Interviewer: What is the target, and where does the binder sit on it?

Designer: The target is uL14c, a protein of the chloroplast ribosome's large subunit. The binder is a nanobody that covers a patch of beta strands, where hydrophobic side chains lie among charged and polar ones, and reaches into nearby loops.

Interviewer: The target sequence is: MIQPQTHLNVADNSGARELMCIRIIGASNRRYAHIGDVIVAVIKEAVPNMPLERSEVVRAVIVRTCKELKRDNGMIIRYDDNAAVVIDQEGNPKGTRIFGAIARELRQLNFTKIVSLAPEVL

The starting nanobody is: QLQLVESGGGLVQAGGSMRLSCAASGTYDIAEMGWHRQAPGKQRELVAKILYDIPLYDDSVKGRFTISRDNTKNTVYLQMNSLKVEDTAVYYCAAKILENLPRIYWGQGTQVTVSS

Co-folded model of the target and the binder:
């Protein structure tokens, strides 16, 4: 489950490699973040010589989780990691490419630009 | 808009201590508050920041400096112990509000001078 202090992989080419969750954005102050939730995170690892740097605060959307997800057809899916995509204030990805699979629920949650950049939507 | 007012700077002898304060105006959801410093001829660099309730420190000040935040006063404090001449700089308060990330709001700065 994703909560404050959970570390996440970055699934894009924004320049961030690893994030740590600080806060889950939402009116309810929920304890756990799920696929499609937006978090406030700090960059723990970054690619050298790129605009995003270690210790910067960013917005990110959850695109994979290790937590089991039960779908309407009864299928259970679980990803190999917890991963997020760095986004701007408008919800658009800061990177130009998405790495790995992302949850198809993101399309229903109106993250269409992110879905269009993903190589695999599961 | 968010305004930041620093206080507490001045002259201190090496090995001494000093506490900086920075008060933020208004009723914003402040995701980050912290301190940067700029020595003459150098770039402004991060000293410490607090992300809601999680402190982060530059390696050069770990164990000597402590950052804390009083949310009832919208104020961040930097307790600086075991000060060195190398800590001499103008110290700038910085903050980021959640709705305007990644925009940084800056104070006007306060001089800290550490004499040998």
């Amino acid at each position: 489950m994703i909560q404050p202090q959970t570390h996440l992989n970055v699934a894009d080419n924004s320049g961030a490699r690893e994030l740590m969750c600080i806060r889950i954005i939402g009116a309810s102050n929920r304890r756990y973040a799920h696929i499609g939730d937006v978090i406030v995170a700090v960059i723990k690892e970054a690619v050298p010589n790129m605009p995003l740097e270690r210790s910067e605060v960013v917005r990110a959307v959850i695109v994979r989780t290790c937590k089991e997800l039960k779908r309407d057809n009864g299928m259970i899916i679980r990803y190999d990691d917890n991963a997020a995509v760095v986004i701007d204030q408008e919800g658009n990805p800061k990177g130009t490419r998405i790495f790995g699979a992302i949850a198809r629920e993101l399309r229903q949650l109106n993250f269409t630009k992110i879905v269009s950049l993903a190589p695999e939507v599961l | 808009q968010l305004q930041l007012v620093e206080s507490g700077g001045g002259l201190v002898q090496a090995g001494g201590s000093m506490r900086l304060s920075c008060a933020a105006s208004g009723t914003y959801d402040i995701a980050e508050m912290g301190w940067h410093r700029q020595a003459p001829g150098k770039q402004r660099e991060l000293v410490a920041k607090i992300l809601y309730d999680i402190p982060l420190y530059d390696d050069s000040v770990k164990g000597r400096f402590t950052i804390s935040r009083d949310n009832t006063k919208n104020t961040v404090y930097l307790q600086m112990n075991s000060l060195k001449v190398e800590d001499t700089a103008v110290y700038y308060c910085a903050a980021k509000i959640l709705e305007n990330l990644p925009r940084i709001y800056w104070g006007q700065g306060t001089q800290v001078t550490v004499s040998s």

How do they meet?

Designer: All structures and outcomes here come from computed predictions, not from measurements. Numbering is sequential along each chain rather than by an antibody scheme. In the binder's CDR2 loop, Leu51, Tyr52 and Ile54 together cover target Met20, Ile22, Arg23, Val42 and Val57, while Lys49 hydrogen-bonds to the backbone of target Ser55. Target Arg23 forms a hydrogen bond with Tyr52 and a salt bridge with Asp29 of CDR1. In CDR3, the backbones of Leu98 and Leu101 bond to target Arg59 and Gln89, respectively.

Interviewer: With that as the working design, what do L56M and N100L do together?

Designer: They make binding less likely, by the model. Beforehand, binder Leu56 only grazes target Val42, and binder Asn100 grazes target Gln89. The variant cannot be placed reliably, so there are no new contacts to read, and neither mutation can be singled out.

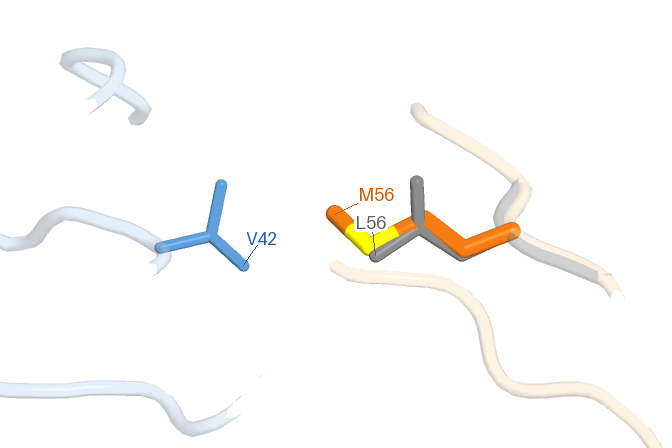
L56M beside target Val42, overlaid on the earlier pose, with the old side chain gray, the new one orange and target residues blue. Only one of the repeated predictions is pictured each time, with dashes for its possible hydrogen bonds; the description keeps to bonds found in a majority of the models.

Interviewer: What about D29T with P102T?

Designer: This variant is also predicted to be less likely to bind. Threonine lacks the charge that lets binder Asp29 pair with target Arg23. Binder Pro102 has no consistent contact, though proline can restrain a loop. Either change could matter, and the variant's position on the target is uncertain.

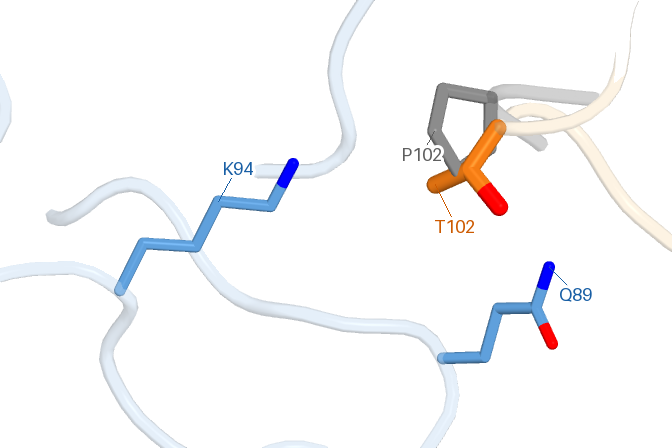
P102T overlaid on the earlier pose, with target Gln89 and Lys94.

Interviewer: And E99H, in CDR3?

Designer: The modelled chance of binding falls. Binder Glu99 lightly brushes target Arg59 and Gln89, and histidine yields no dependable pose. Such faint contacts do not explain the drop.

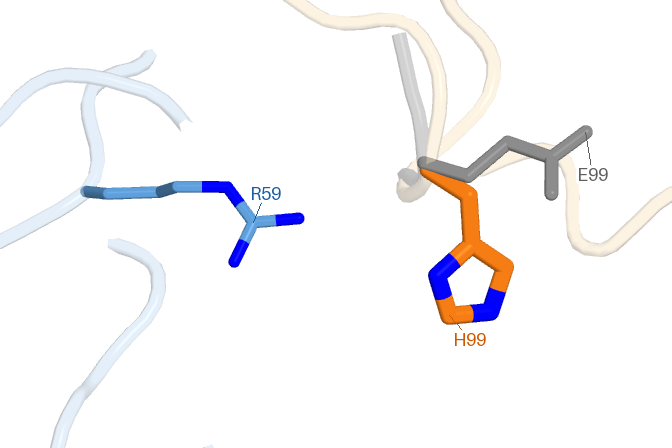
E99H overlaid on the earlier pose, near target Arg59.

Interviewer: How does L51I fare in CDR2?

Designer: It is more likely to bind, by the model, and joins the working design. Isoleucine rests against the same target residues as leucine: Ile22, Val42 and Val57. It branches closer to the backbone, which may fit this hydrophobic patch better, but the contacts do not establish that. The gain comes even though binder Leu101 loses its backbone bond to target Gln89.

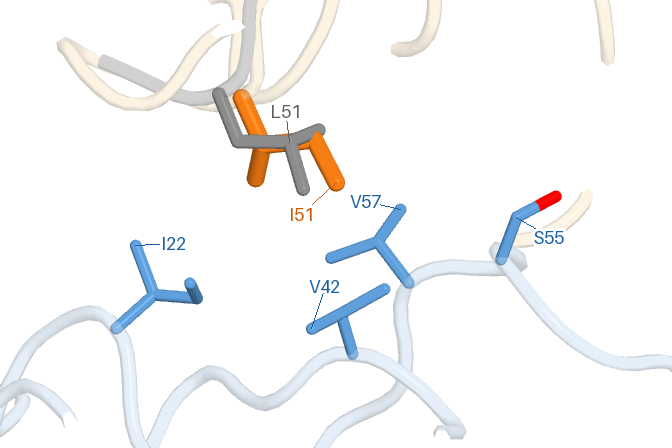
L51I among target Ile22, Val42, Ser55 and Val57.

Interviewer: What happens with N100I?

Designer: Binding becomes far less likely in the prediction. Binder Asn100 only skims target Gln89, yet isoleucine leaves no trustworthy pose. Both variants with a hydrophobic residue here lose ground, so perhaps asparagine's polarity or its ease in forming turns supports CDR3.

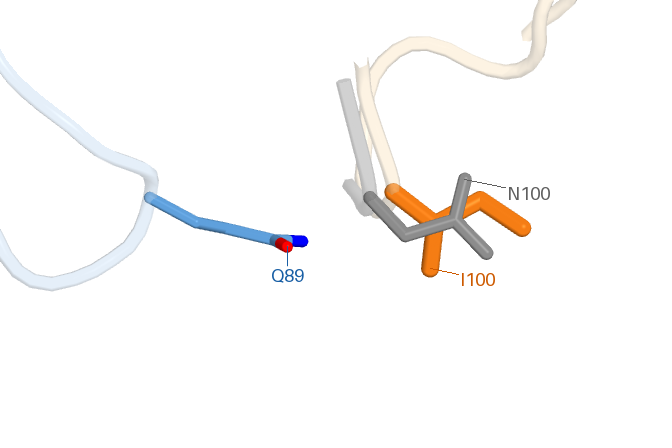
N100I beside target Gln89.

Interviewer: And Y52Q together with E99T?

Designer: The model finds this pair far less likely to bind. In the working design, binder Tyr52 lies against target Ile22, Arg23 and Val40, and the backbone of binder Glu99 bonds to target Gln89. The variant has no reliable placement. Losing the broad aromatic ring is a plausible cost, but threonine could also disturb CDR3.

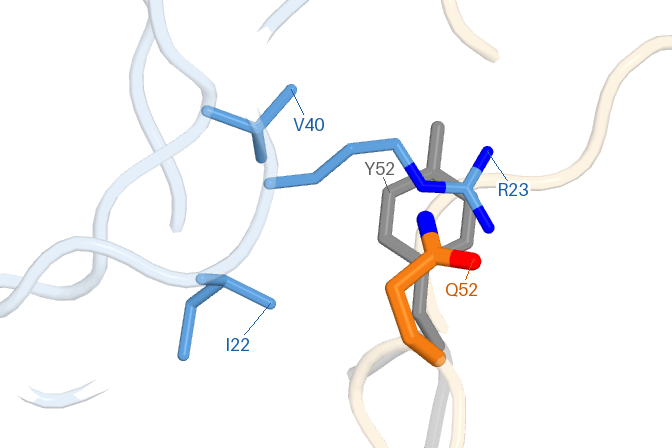
Y52Q overlaid on the earlier pose, with target Ile22, Arg23 and Val40.

Interviewer: What does L56I do?

Designer: It leaves the predicted likelihood of binding about the same, so the binder keeps Leu56. Both side chains lean on target Ser55, a small polar residue that seems to offer little reason to prefer either.

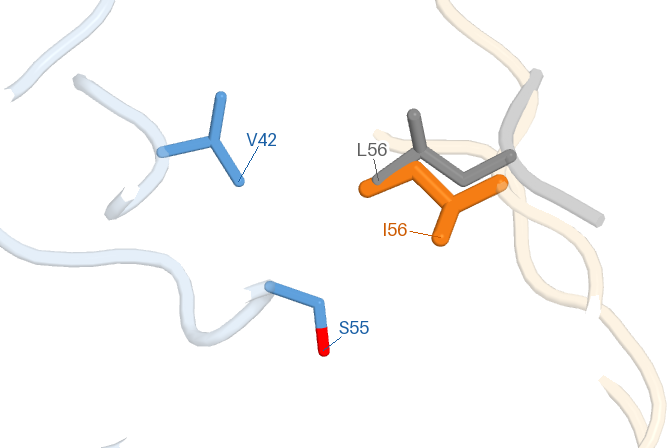
L56I near target Val42 and Ser55.

Interviewer: What about I54Y, in the same loop?

Designer: That variant is far more likely to bind, by the model, and becomes the working design. Just before the mutation, binder Ile54 contacts only target Ile22. Tyrosine covers target Met20 as well and hydrogen-bonds to target Lys44. It probably suits the spot because its ring spans hydrophobic surface while its hydroxyl reaches a polar partner.

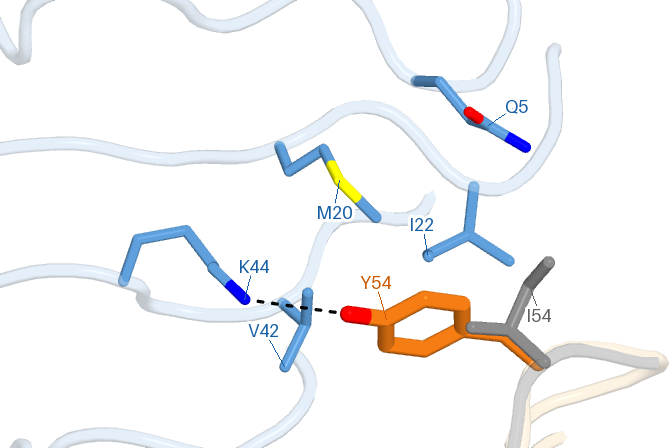
I54Y with target Gln5, Met20, Ile22, Val42 and Lys44.

Interviewer: How do K49V and Y54L fare together?

Designer: The predicted chance of binding drops sharply. Binder Val49 has no lasting contact, whereas lysine touches target Ser55 and bonds to its backbone. Binder Leu54 still covers target Met20 and Ile22 but cannot bond to Lys44. Elsewhere, binder Glu32 and Leu101 lose contact with target Val57 and Val58, respectively. The missing hydrogen bonds are likely costs, though their shares cannot be separated.

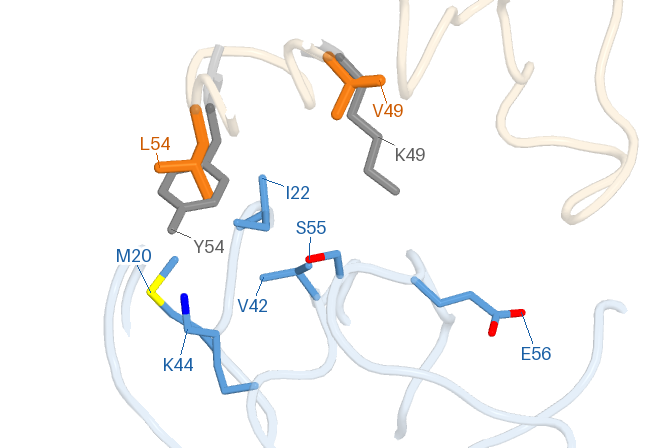
K49V and Y54L with target Met20, Ile22, Lys44 and Ser55.

Interviewer: What comes of L98E with P102D?

Designer: Binding is about as likely as before, by the model, and neither is kept. Binder Asp102 makes a salt bridge with target Lys94, which proline scarcely reaches. Binder Glu98 retains the contact with target Ile25 and the backbone bond to Arg59, but no longer nestles against that arginine. Binder Lys96 and Leu101 gain contacts on the strands, while Asp29 loses its bridge to target Arg23 and Glu32 leaves target Val57. The gains and losses may cancel.

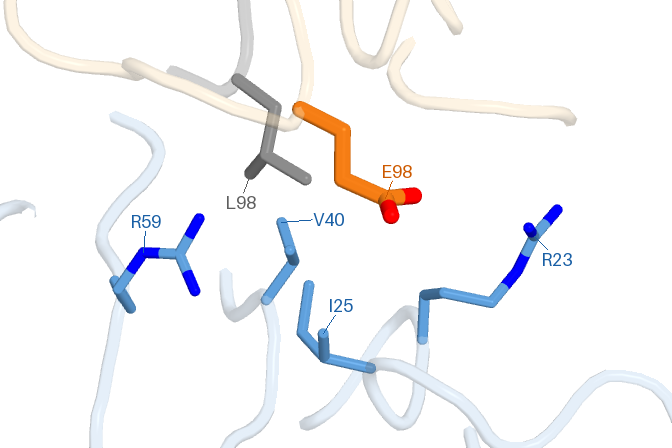
L98E with target Arg23, Ile25, Val40 and Arg59.

Interviewer: And E99Q?

Designer: The model sees little change in the chance of binding, so binder Glu99 stays. Glutamine keeps the faint touch on target Gln89 and drops the one on Arg59, while binder Tyr54 gains contact with target Val42. The negative charge at position 99 therefore seems dispensable.

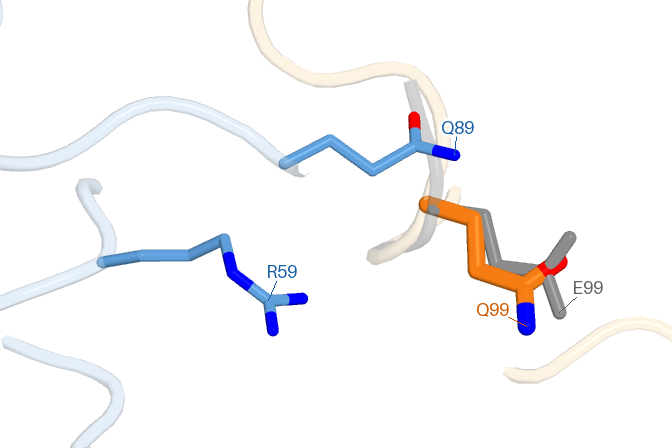
E99Q near target Arg59 and Gln89.

Interviewer: What does Y52F do?

Designer: It lowers the predicted likelihood of binding. Phenylalanine covers target Ile22, Arg23 and Val40 just as tyrosine does, although binder Glu32 loses contact with target Val57. The missing hydroxyl may matter, since tyrosine hydrogen-bonds to Arg23 in the starting complex. That bond is not evident in the current working design, however, so the explanation is tentative.

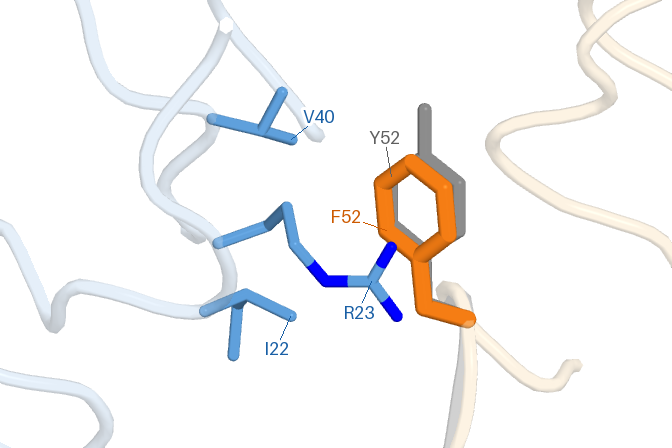
Y52F against target Ile22, Arg23 and Val40.

Interviewer: How about L56I combined with P102E?

Designer: Together they make binding more likely, by the model, and both are carried forward. Binder Ile56 stays against target Ser55, while Glu102 turns a glancing contact with target Lys94 into a salt bridge. Binder Tyr54 also settles against target Val42, and binder Asn100 against target Gln89. Since L56I alone changes little in an earlier working design, P102E may contribute more, but no variant isolates it.

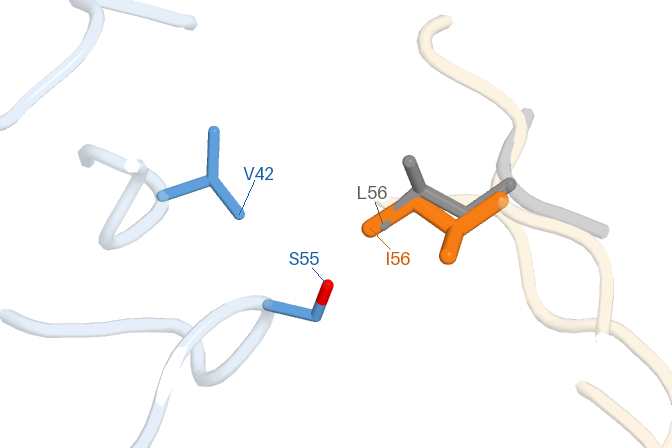
L56I beside target Val42 and Ser55.

Interviewer: What is the effect of L101F?

Designer: The variant is about equally likely to bind in the prediction, and is set aside. Binder Leu101 sits on target Val57 and Val58, and phenylalanine extends to Val40 and Arg59 too. Touching more of the strands brings no evident benefit here.

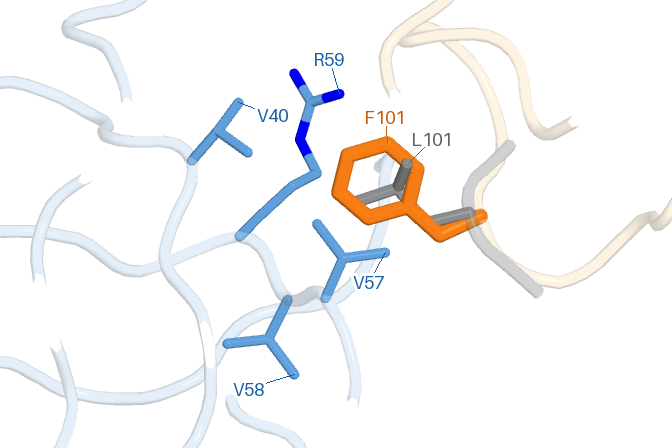
L101F with target Val40, Val57, Val58 and Arg59.

Interviewer: And E102Y?

Designer: The modelled chance of binding holds steady, and binder Glu102 remains. Tyrosine gives up the salt bridge, but lies along target Lys94 and hydrogen-bonds to the backbone of target Ile87. This suggests that the position can engage the target in more than one way, with or without a charge.

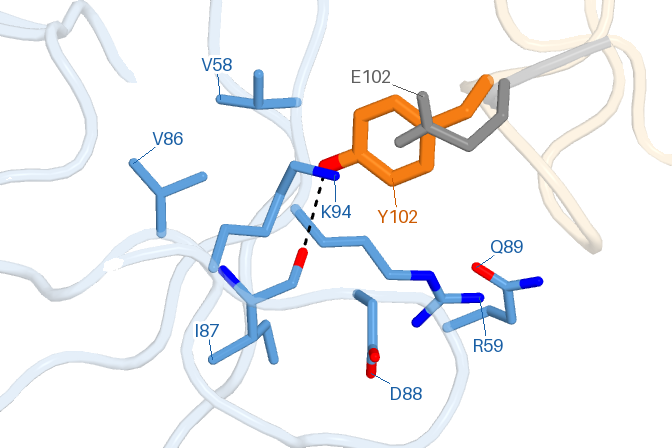
E102Y with nearby target residues, including Ile87, Gln89 and Lys94.

Interviewer: What happens with Y54R?

Designer: By the model, it is less likely to bind. Arginine keeps contact with target Met20 and Ile22, but loses Val42 and the hydrogen bond to Lys44. It also brings a positive charge near that lysine, which is probably unfavorable.

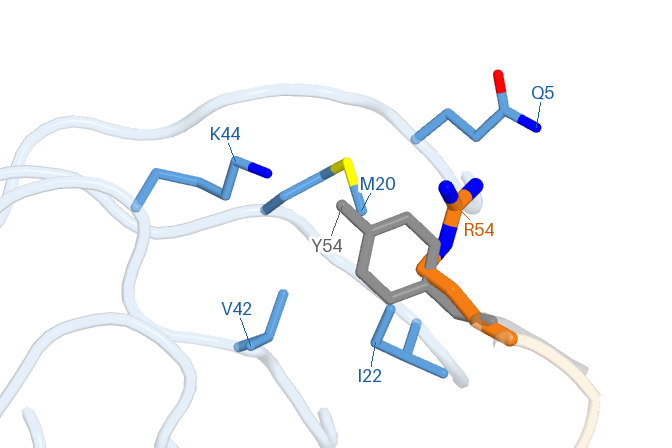
Y54R with target Gln5, Met20, Ile22, Val42 and Lys44.

Interviewer: And Y52F paired with L101I?

Designer: This pair reduces the predicted chance of binding. Binder Phe52 preserves the ring's contacts but lacks the hydrogen bond that Tyr52 now makes to target Arg23. Binder Ile101 keeps target Val57 and Val58 and adds Arg59. The result agrees with Y52F alone and points toward the hydroxyl, though L101I could contribute.

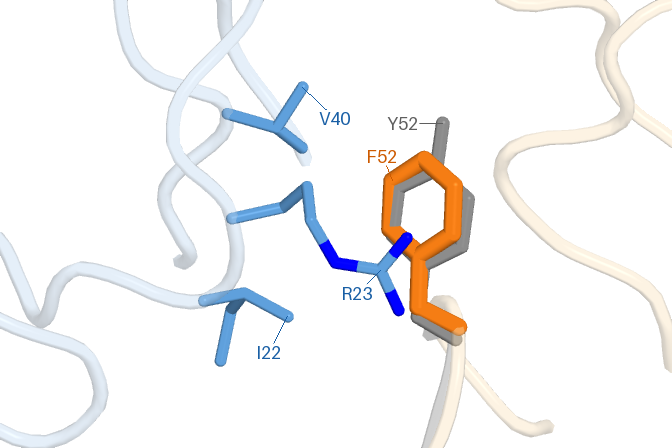
Y52F with target Ile22, Arg23 and Val40.

Interviewer: Which design comes out best overall?

Designer: The one carrying L51I, I54Y, L56I and P102E. By the model, it is far more likely to bind than the starting nanobody, and its interface is predicted with confidence. Its sequence is: QLQLVESGGGLVQAGGSMRLSCAASGTYDIAEMGWHRQAPGKQRELVAKIIYDYPIYDDSVKGRFTISRDNTKNTVYLQMNSLKVEDTAVYYCAAKILENLERIYWGQGTQVTVSS

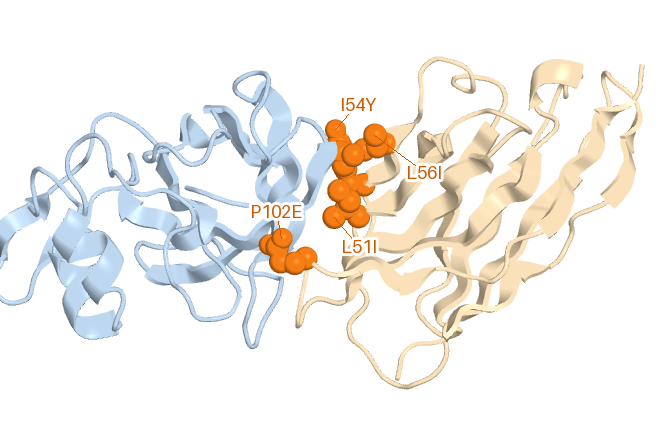
The whole final complex, with the target pale blue, the binder pale orange and the side chains that differ from the start as orange spheres.

Interviewer: So what does this target want from a binder?

Designer: The predictions favor a CDR2 that covers the hydrophobic strand surface and bonds to the polar residues around it. That means isoleucine at binder position 51, against target Ile22, Val42 and Val57, and tyrosines at 52 and 54, whose rings cover the surface while their hydroxyls can reach target Arg23 and Lys44.

Around that core, the favored design keeps binder Asp29 paired with target Arg23, binder Lys49 bonded to the backbone of target Ser55, and the backbone of binder Leu98 bonded to target Arg59. Binder position 102 does well with glutamate or tyrosine next to target Lys94. There is also latitude for leucine or isoleucine at 56, glutamate or glutamine at 99, and leucine or phenylalanine at 101.

The predictions argue against replacing either CDR2 tyrosine, even when the substitute preserves much of the packing. They also disfavor histidine at binder position 99 and a branched hydrophobic residue at 100, where even a lightly contacting side chain can be costly to replace.